User: What surface does the binder cover? The target is a type-2 ice-structuring protein-like sequence from Syngnathinae, and the binder is a 67-residue minibinder.

Target: MLTVSLVVCAMVALATADDPAGDHPHTNVATCPANWKQHNNRCYYFESSTKNWADAEVQCQTMGGNLVSIHNDDEHKFLQTLTQSETWIGGSGCQTPGSFFWIDGTAMTNTVWCPEKPDNTLPECCIQTNSQVGKCWDDVACDTLLPYVCARHL

Starting binder: QPPLHPENLTPEQQREIDRLYMEKLRAYLQKALERSQANGGEPAMSEGESSREFMEFPKDLWEELKQ

Computed backbone of the complex, before any changes:
């Protein structure tokens, strides 16, 4: 028993001293929460129950995220794998006609508006995705009940 | 030059308005989040009440800017 204990201690010490997997610079490697889907450095969650835009954002915040922002075509296409229906995303533009922002504070520079959108007439100042056949964006009444997508960073 | 209207903003004015609106909206959402957490994770307001309250921020912002 004592000889076995000494060998185990030595092996444990060696494993801890030179375990590059355990001491990897990735000690900050987070994984997405259960039932969230990872794409690049973000986690996504589709909720099929419906809420107005503001309540959907609050629900995302209870889960540590925001309504999703979309910054490029790759993310737009990924979102289509999560949901095929009209769905809230994190865009809002109720302060001024034609000016929209992402609620998560990221810049809105790449847009996929449906033809003749946005028309930005209050209360139609919240952004849904998967509109029409083109799966494009539409600005709709913020009190519309829609399913939604939350996103958070890893 | 025309008076301050949503249609006549310089890019700098537009950015400041967006910033101010986002600050007000985030403060509202933070309070709504805190109410939800105090209510066991359930909304403290009905769907119609929360939507109506949300839409008041643009009006309030513009009333402040006219002063």
């Amino acid at each position: 028993m004592l000889t076995v204990s000494l060998v185990v201690c030595a092996m444990v010490a060696l494993a801890t001293a030179d375990d590059p997997a355990g001491d990897h610079p990735h000690t900050n490697v987070a994984t997405c929460p259960a039932n969230w889907k990872q794409h690049n450095n973000r986690c996504y969650y589709f909720e099929s129950s419906t809420k107005n835009w503001a309540d959907a954002e609050v629900q995302c915040q209870t889960m540590g995220g925001n309504l999703v922002s979309i910054h490029n075509d790759d993310e737009h296409k990924f979102l289509q794998t999560l949901t095929q229906s009209e769905t809230w995303i994190g865009g809002s533009g109720c302060q001024t006609p034609g000016s929209f922002f992402w609620i998560d504070g990221t810049a809105m520079t790449n847009t996929v508006w449906c033809p003749e959108k946005p028309d930005n007439t209050l209360p139609e100042c919240c952004i849904q995705t998967n509109s029409q056949v083109g799966k494009c964006w539409d600005d709709v009444a913020c009190d519309t009940l829609l399913p939604y997508v939350c996103a958070r960073h890893l | 030059q025309p008076p301050l209207h949503p249609e006549n903003l310089t890019p700098e004015q537009q950015r400041e308005i967006d910033r101010l609106y986002m600050e007000k909206l985030r403060a509202y959402l933070q309070k709504a989040l805190e109410r939800s957490q105090a209510n066991g994770g359930e909304p403290a307001m009905s769907e119609g009440e929360s939507s109506r309250e949300f839409m008041e921020f643009p009006k309030d912002l513009w009333e402040e800017l006219k002063q």

Model: It covers a target helix running from W53 to T62 and the neighbouring loops, including C94 to I103 and C142 to L145. Two binder helices make most of the contacts. All structures here are computed, and every verdict reflects a prediction rather than a measured affinity. Each mutant is compared with the reference, the best design so far.

User: Would P6R help or hurt the interaction?

Model: Hurt, by prediction. The binder's loop proline rests on target P97, whereas arginine finds no lasting partner. Hydrogen bonds from binder E47 and W62 also disappear, so the rigid proline may help position more than its own loop.

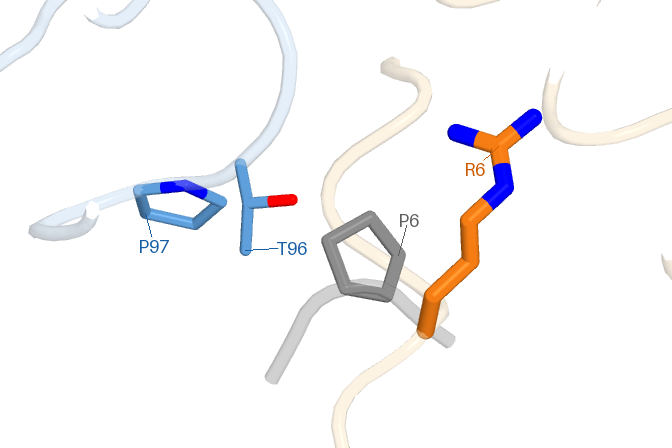
P6R beside target T96 and P97, with the old side chain gray, the new one orange and target residues blue. Each close-up shows one of several predicted models, with close polar atoms joined by dashes; the description keeps to bonds found in a majority of the models.

User: How would you classify L29K with P58K?

Model: Strongly affinity-reducing, in the model. Binder L29 lies against target E57 and I103, and binder P58 against target C94. The mutant has no reliable placement, perhaps because both lysines bring charge into nonpolar contacts.

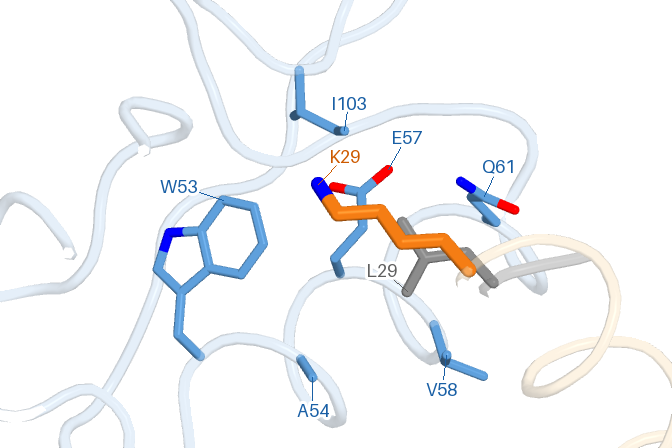
L29K overlaid on the reference pose, near target E57, V58 and I103.

User: Does P43E with F54L sacrifice binding strength?

Model: Yes, predicted strength drops. Binder position 43 has little target contact either way. Binder F54, however, reaches target W53, A54, C94, C126 and C142, and leucine keeps only C142. An underfilled hydrophobic pocket is the likely cause, though the mutations are not separated.

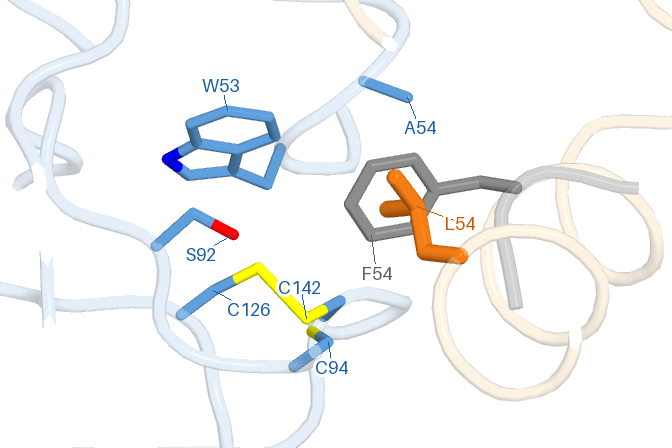
F54L among target W53, A54, C94, C126 and C142.

User: Would I17N tighten or loosen the grip?

Model: Loosen it greatly, the prediction says. Binder I17, on the first helix, packs against target Q95, and with asparagine no dependable pose emerges. Glutamine has a polar tip, but its stem apparently wants a hydrocarbon neighbour. Asparagine may also weaken the helix.

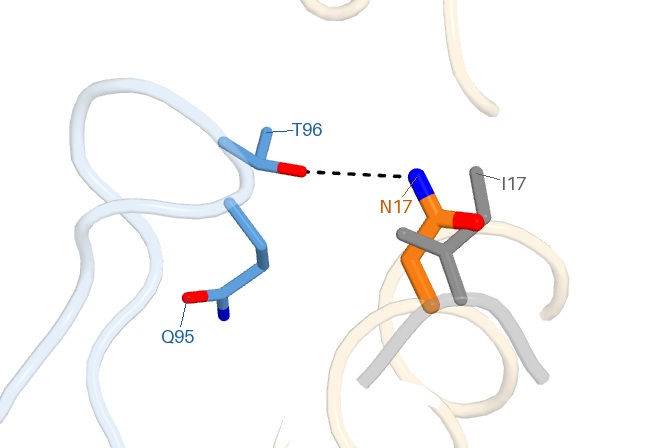
I17N near target Q95 and T96.

User: If the reference acquires E47Y, which way does binding move?

Model: Downward, as modelled. Binder E47, on the second helix, hydrogen-bonds to target N52 and touches L145, but sits near the like-charged D55. Tyrosine removes that repulsion, yet the pose becomes uncertain. Its ring may fit this polar edge poorly.

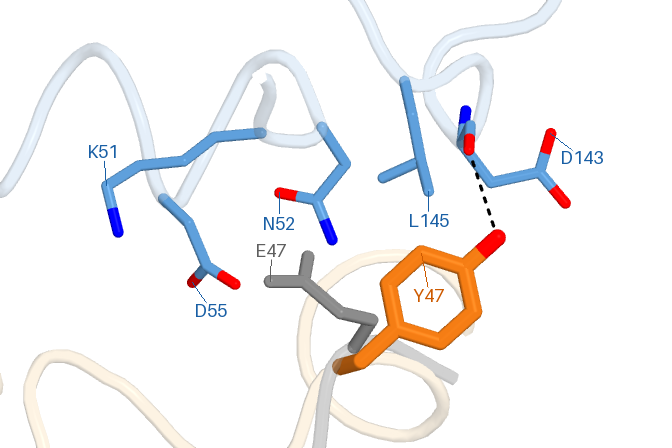
E47Y near target N52, D55 and L145.

User: Would L9F with Y21S help or hurt?

Model: They are predicted to hurt badly. Binder L9 only grazes target T96, while binder Y21 lies against target Q95 and F101. The mutant cannot be placed with confidence. Losing the broad tyrosine ring is a plausible cause, though the added loop phenylalanine could contribute.

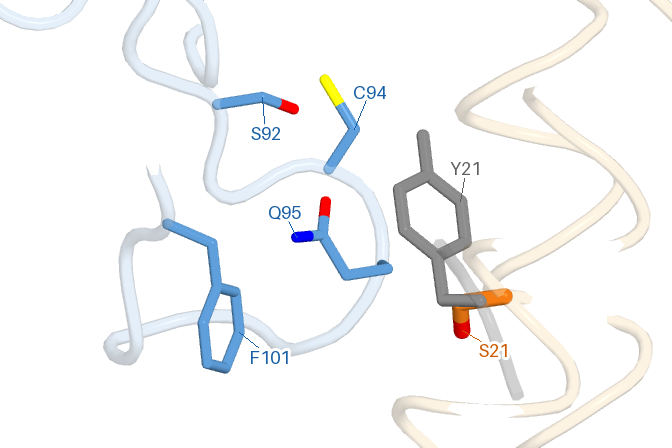
Y21S near target S92, C94, Q95 and F101.

User: Is Y21L with L29E affinity-enhancing, affinity-reducing or neutral?

Model: Sharply affinity-reducing, by prediction, with no trustworthy pose. Leucine keeps binder position 21 hydrophobic but lacks the flat ring that meets target F101. Glutamate at binder position 29 would put negative charge beside target E57 and the nonpolar I103. Either could be responsible.

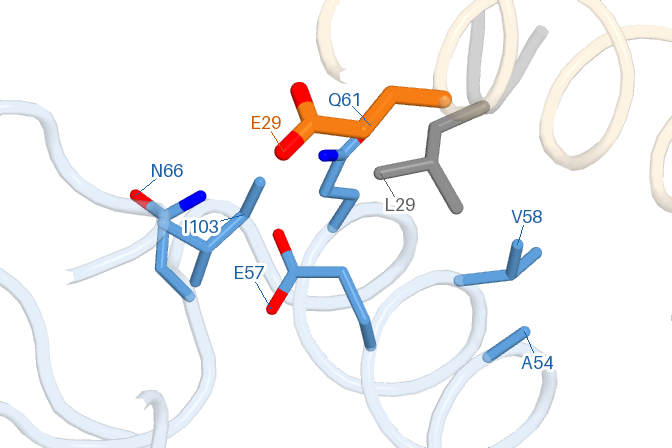
L29E overlaid on the reference pose, near target A54, E57 and I103.

User: Does Y21K with L33R cost binding strength?

Model: Yes, the expected loss is large. Binder L33 covers V58, Q61 and T62 on the target helix, and Y21 covers the target's Q95 and F101. The mutant has no settled pose. Long charged side chains probably substitute poorly for this packing.

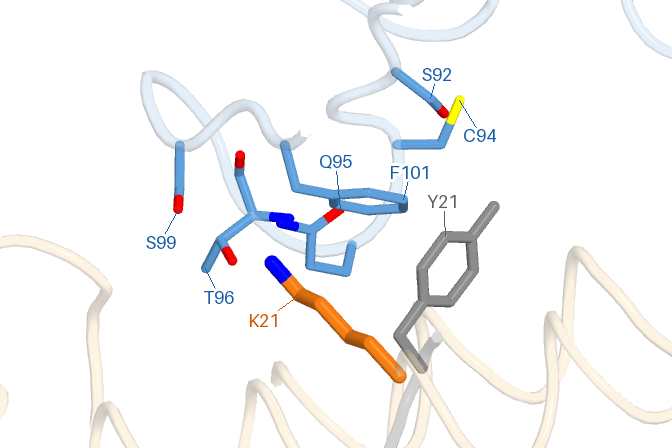
Y21K overlaid on the reference pose, near target Q95 and F101.

User: Would A32F with L33F tighten or loosen the grip?

Model: Loosen it, in the model. Binder A32 just brushes target V58, which L33 already covers. The mutant's placement is doubtful, and two adjacent rings may be too bulky against the target helix.

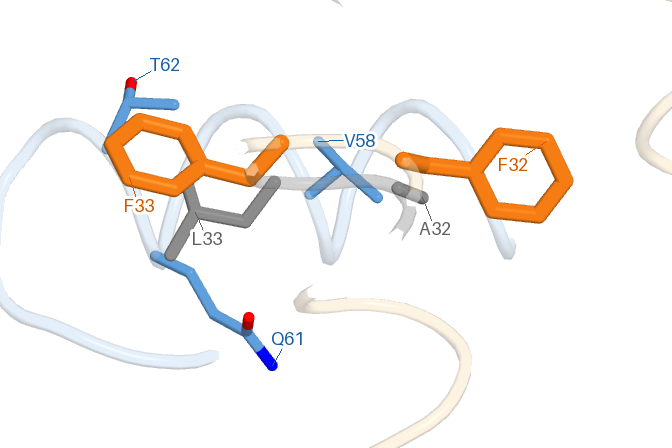
A32F and L33F near target V58, Q61 and T62.

User: Suppose the reference acquires P58L. Where does binding go?

Model: Far upward, by prediction, and this mutant becomes the reference. The binder's proline touches target C94, while leucine reaches both C94 and C142. It probably fills this nonpolar patch better, and removing a proline may steady the second helix. Binder Y21 and S51 also gain hydrogen bonds to target S92 and N52, respectively. Binder E47 loses a hydrogen bond to N52 but escapes target D55.

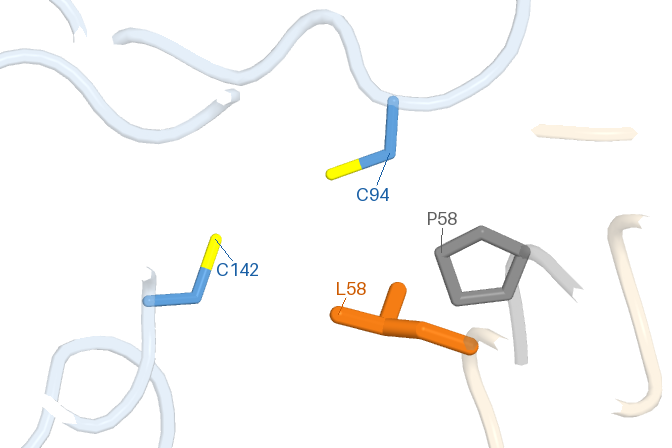
P58L beside target C94 and C142, with the old binder overlaid on the new pose.

User: Would Y21F with L33Q help or hurt?

Model: Hurt considerably, the model indicates. Phenylalanine at binder position 21 still meets target C94 and Q95 and adds F101, but has no hydroxyl to bond with S92. Glutamine at position 33 gives up target T62 and bonds to the backbone of Q61. The new contacts apparently cannot repay the losses, though which loss matters more is unresolved.

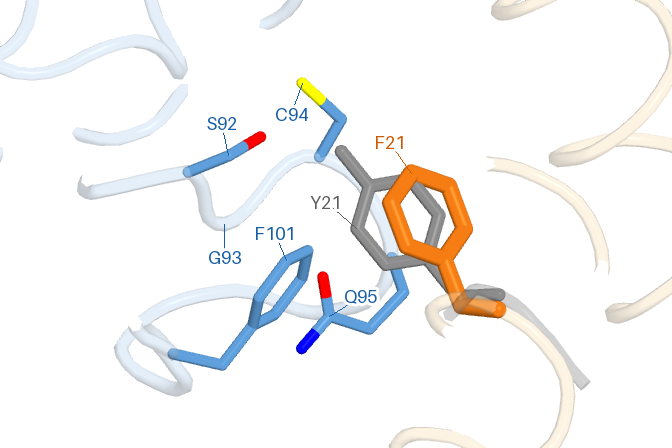
Y21F near target S92, C94, Q95 and F101.

User: How does I17N with F54E classify?

Model: As strongly affinity-reducing in the prediction, without a credible pose. Binder I17 no longer offers its hydrocarbon to target Q95, and a carboxylate replaces the ring against target W53, A54 and C142. I17N alone is already very damaging in the starting design, so this says little about F54E itself.

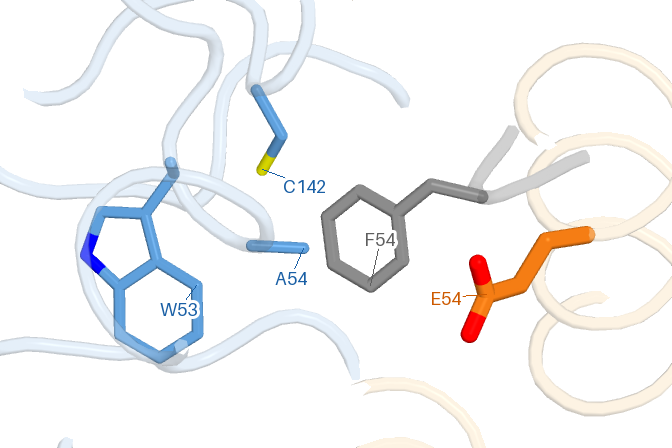
F54E overlaid on the reference pose, near target W53, A54 and C142.

User: Does L33K with S50I sacrifice strength?

Model: Yes, much of the predicted strength. Lysine at binder position 33 keeps target V58 and T62 but drops Q61. Binder S50 hydrogen-bonds to target N52 and D55, which isoleucine merely skims, and binder F54 loses target W53. Leaving those polar groups without their serine partner probably contributes.

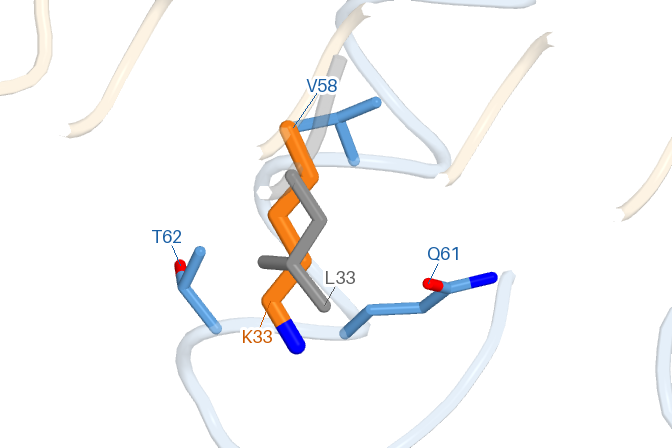
L33K near target V58, Q61 and T62.

User: Would L25A with L29R tighten or loosen the grip?

Model: The modelled grip is far looser. These binder leucines sit one turn apart and together cover target W53, A54, E57 and I103. Alanine removes bulk, and arginine adds charge. Although arginine could in principle pair with E57, no convincing pose appears, suggesting that nonpolar coverage matters more here.

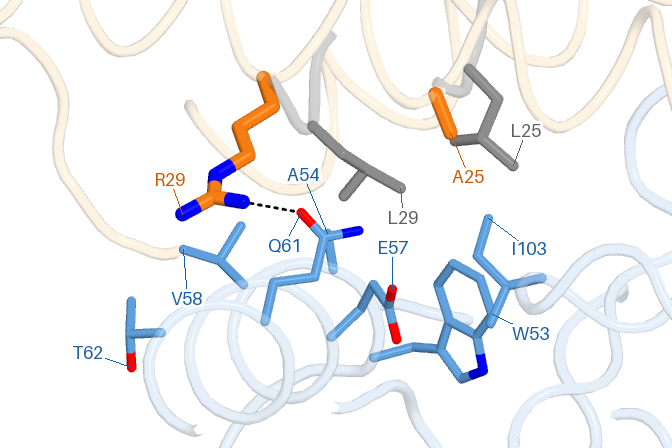
L25A and L29R overlaid on the reference pose, near target W53, A54, E57 and I103.

User: If the reference takes on D18N and W62R, which way does binding move?

Model: Upward, as computed, and both mutations enter the reference. Binder D18 hydrogen-bonds to target Q95 and S99, and asparagine keeps the Q95 bond without carrying a charge. Arginine at binder position 62 retains tryptophan's contact with target L122 and adds a hydrogen bond to the C94 backbone. Both changes could suit a fairly acidic target, but neither can take the credit alone.

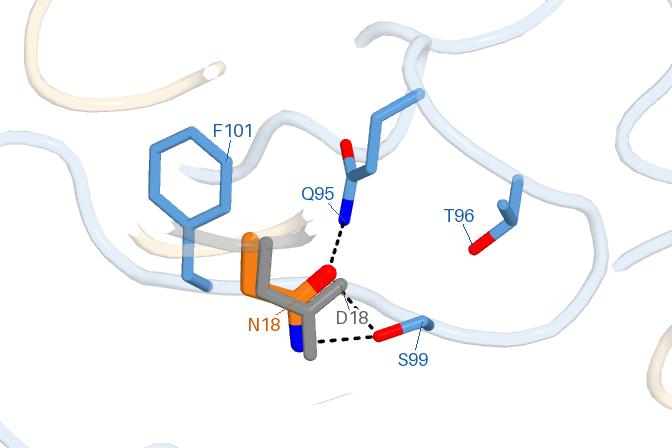
D18N near target Q95, T96, S99 and F101.

User: Would S36F with K66F help or hurt?

Model: Help, by prediction, and both are carried forward. Binder S36 hardly reaches the target helix, whereas phenylalanine lies on target Q59 and T62. Binder K66 has no stable partner, whereas phenylalanine covers target Q95 and T96. The rings seem to extend the interface at both ends, outweighing the loss of binder R62's bond to the target backbone and binder L65's contact with Q95.

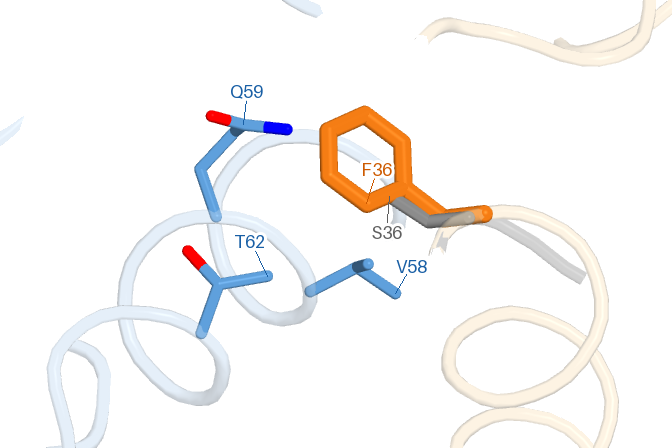
S36F near target V58, Q59 and T62.

User: How would you classify A32V with F36L?

Model: About neutral in the model, so the reference stays. Valine at binder position 32 makes fuller contact with target V58, while leucine at 36 loses target Q59 and only brushes T62. A gain and a loss may cancel, or neither may matter much.

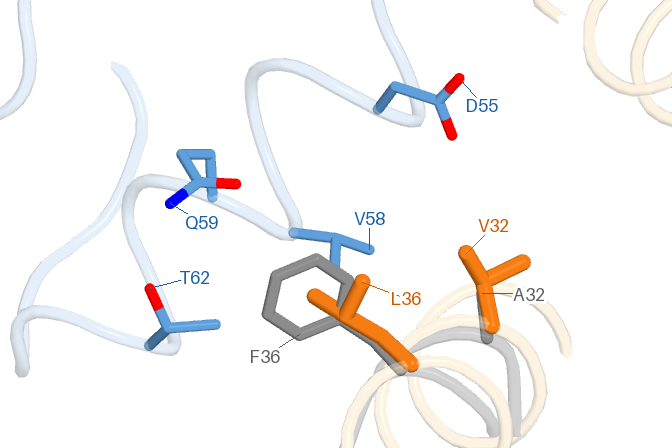
A32V and F36L near target V58, Q59 and T62.

User: Does F54D with F66N sacrifice binding strength?

Model: Yes, the predicted loss is severe. Aspartate at binder position 54 abandons target W53, A54 and C142 and sits near the like-charged D55. Asparagine at 66 trades packing on target Q95 and T96 for a hydrogen bond to the Q95 backbone. That bond and the restored one from binder R62 seem poor compensation for two rings.

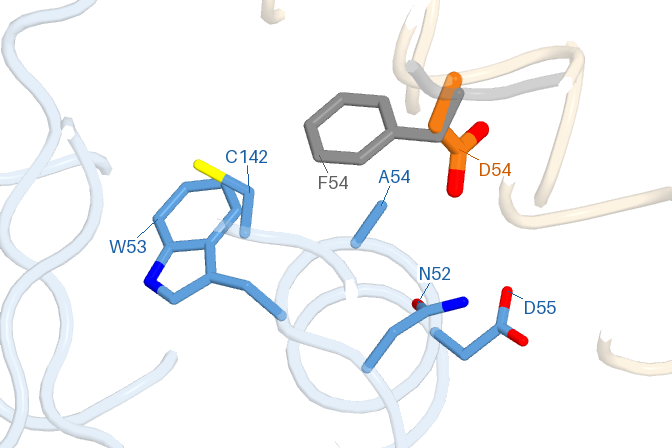
F54D near target W53, A54, D55 and C142.

User: Which design comes out best overall?

Model: The one carrying D18N, S36F, P58L, W62R and K66F. It is predicted to bind far better than the start, with a confidently modelled interface.

Final binder: QPPLHPENLTPEQQREINRLYMEKLRAYLQKALERFQANGGEPAMSEGESSREFMEFLKDLREELFQ

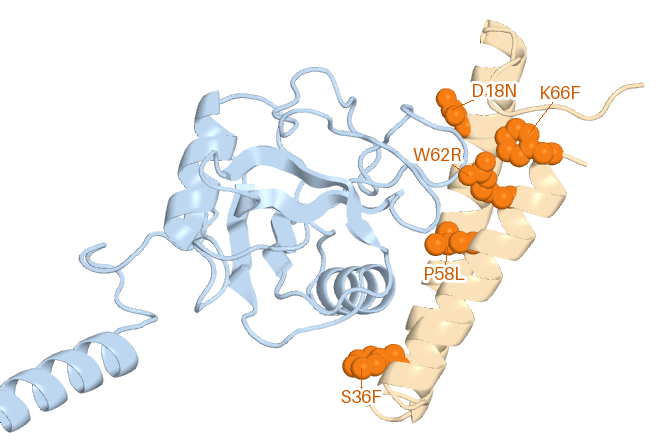
The final complex, with the target pale blue, the binder pale orange and the side chains that differ from the start as orange spheres.

User: What does this target want from a binder?

Model: The predictions favor a hydrophobic core with well-placed polar partners around it. The clearest evidence, from single mutations, supports binder L58 against target C94 and C142, I17 against target Q95, P6 in the loop, and glutamate over tyrosine at 47.

Paired mutations suggest the rest. On the first helix, the predictions favor Y21, with both its ring and its hydroxyl for target S92, and leucines at 25, 29 and 33 across target W53, I103 and V58. On the second, they favor an aromatic F54 by target W53 and C142, and a small polar S50 for target N52 and D55. Binder N18 with R62, and F36 with F66, help as pairs, although V32 with L36 serves about as well as A32 with F36.

The changes to avoid are charge or lost bulk in the core, acidic side chains facing target D55 or E57, and adjacent rings at binder positions 32 and 33. In these models, trading nonpolar packing for a new hydrogen bond tends not to pay.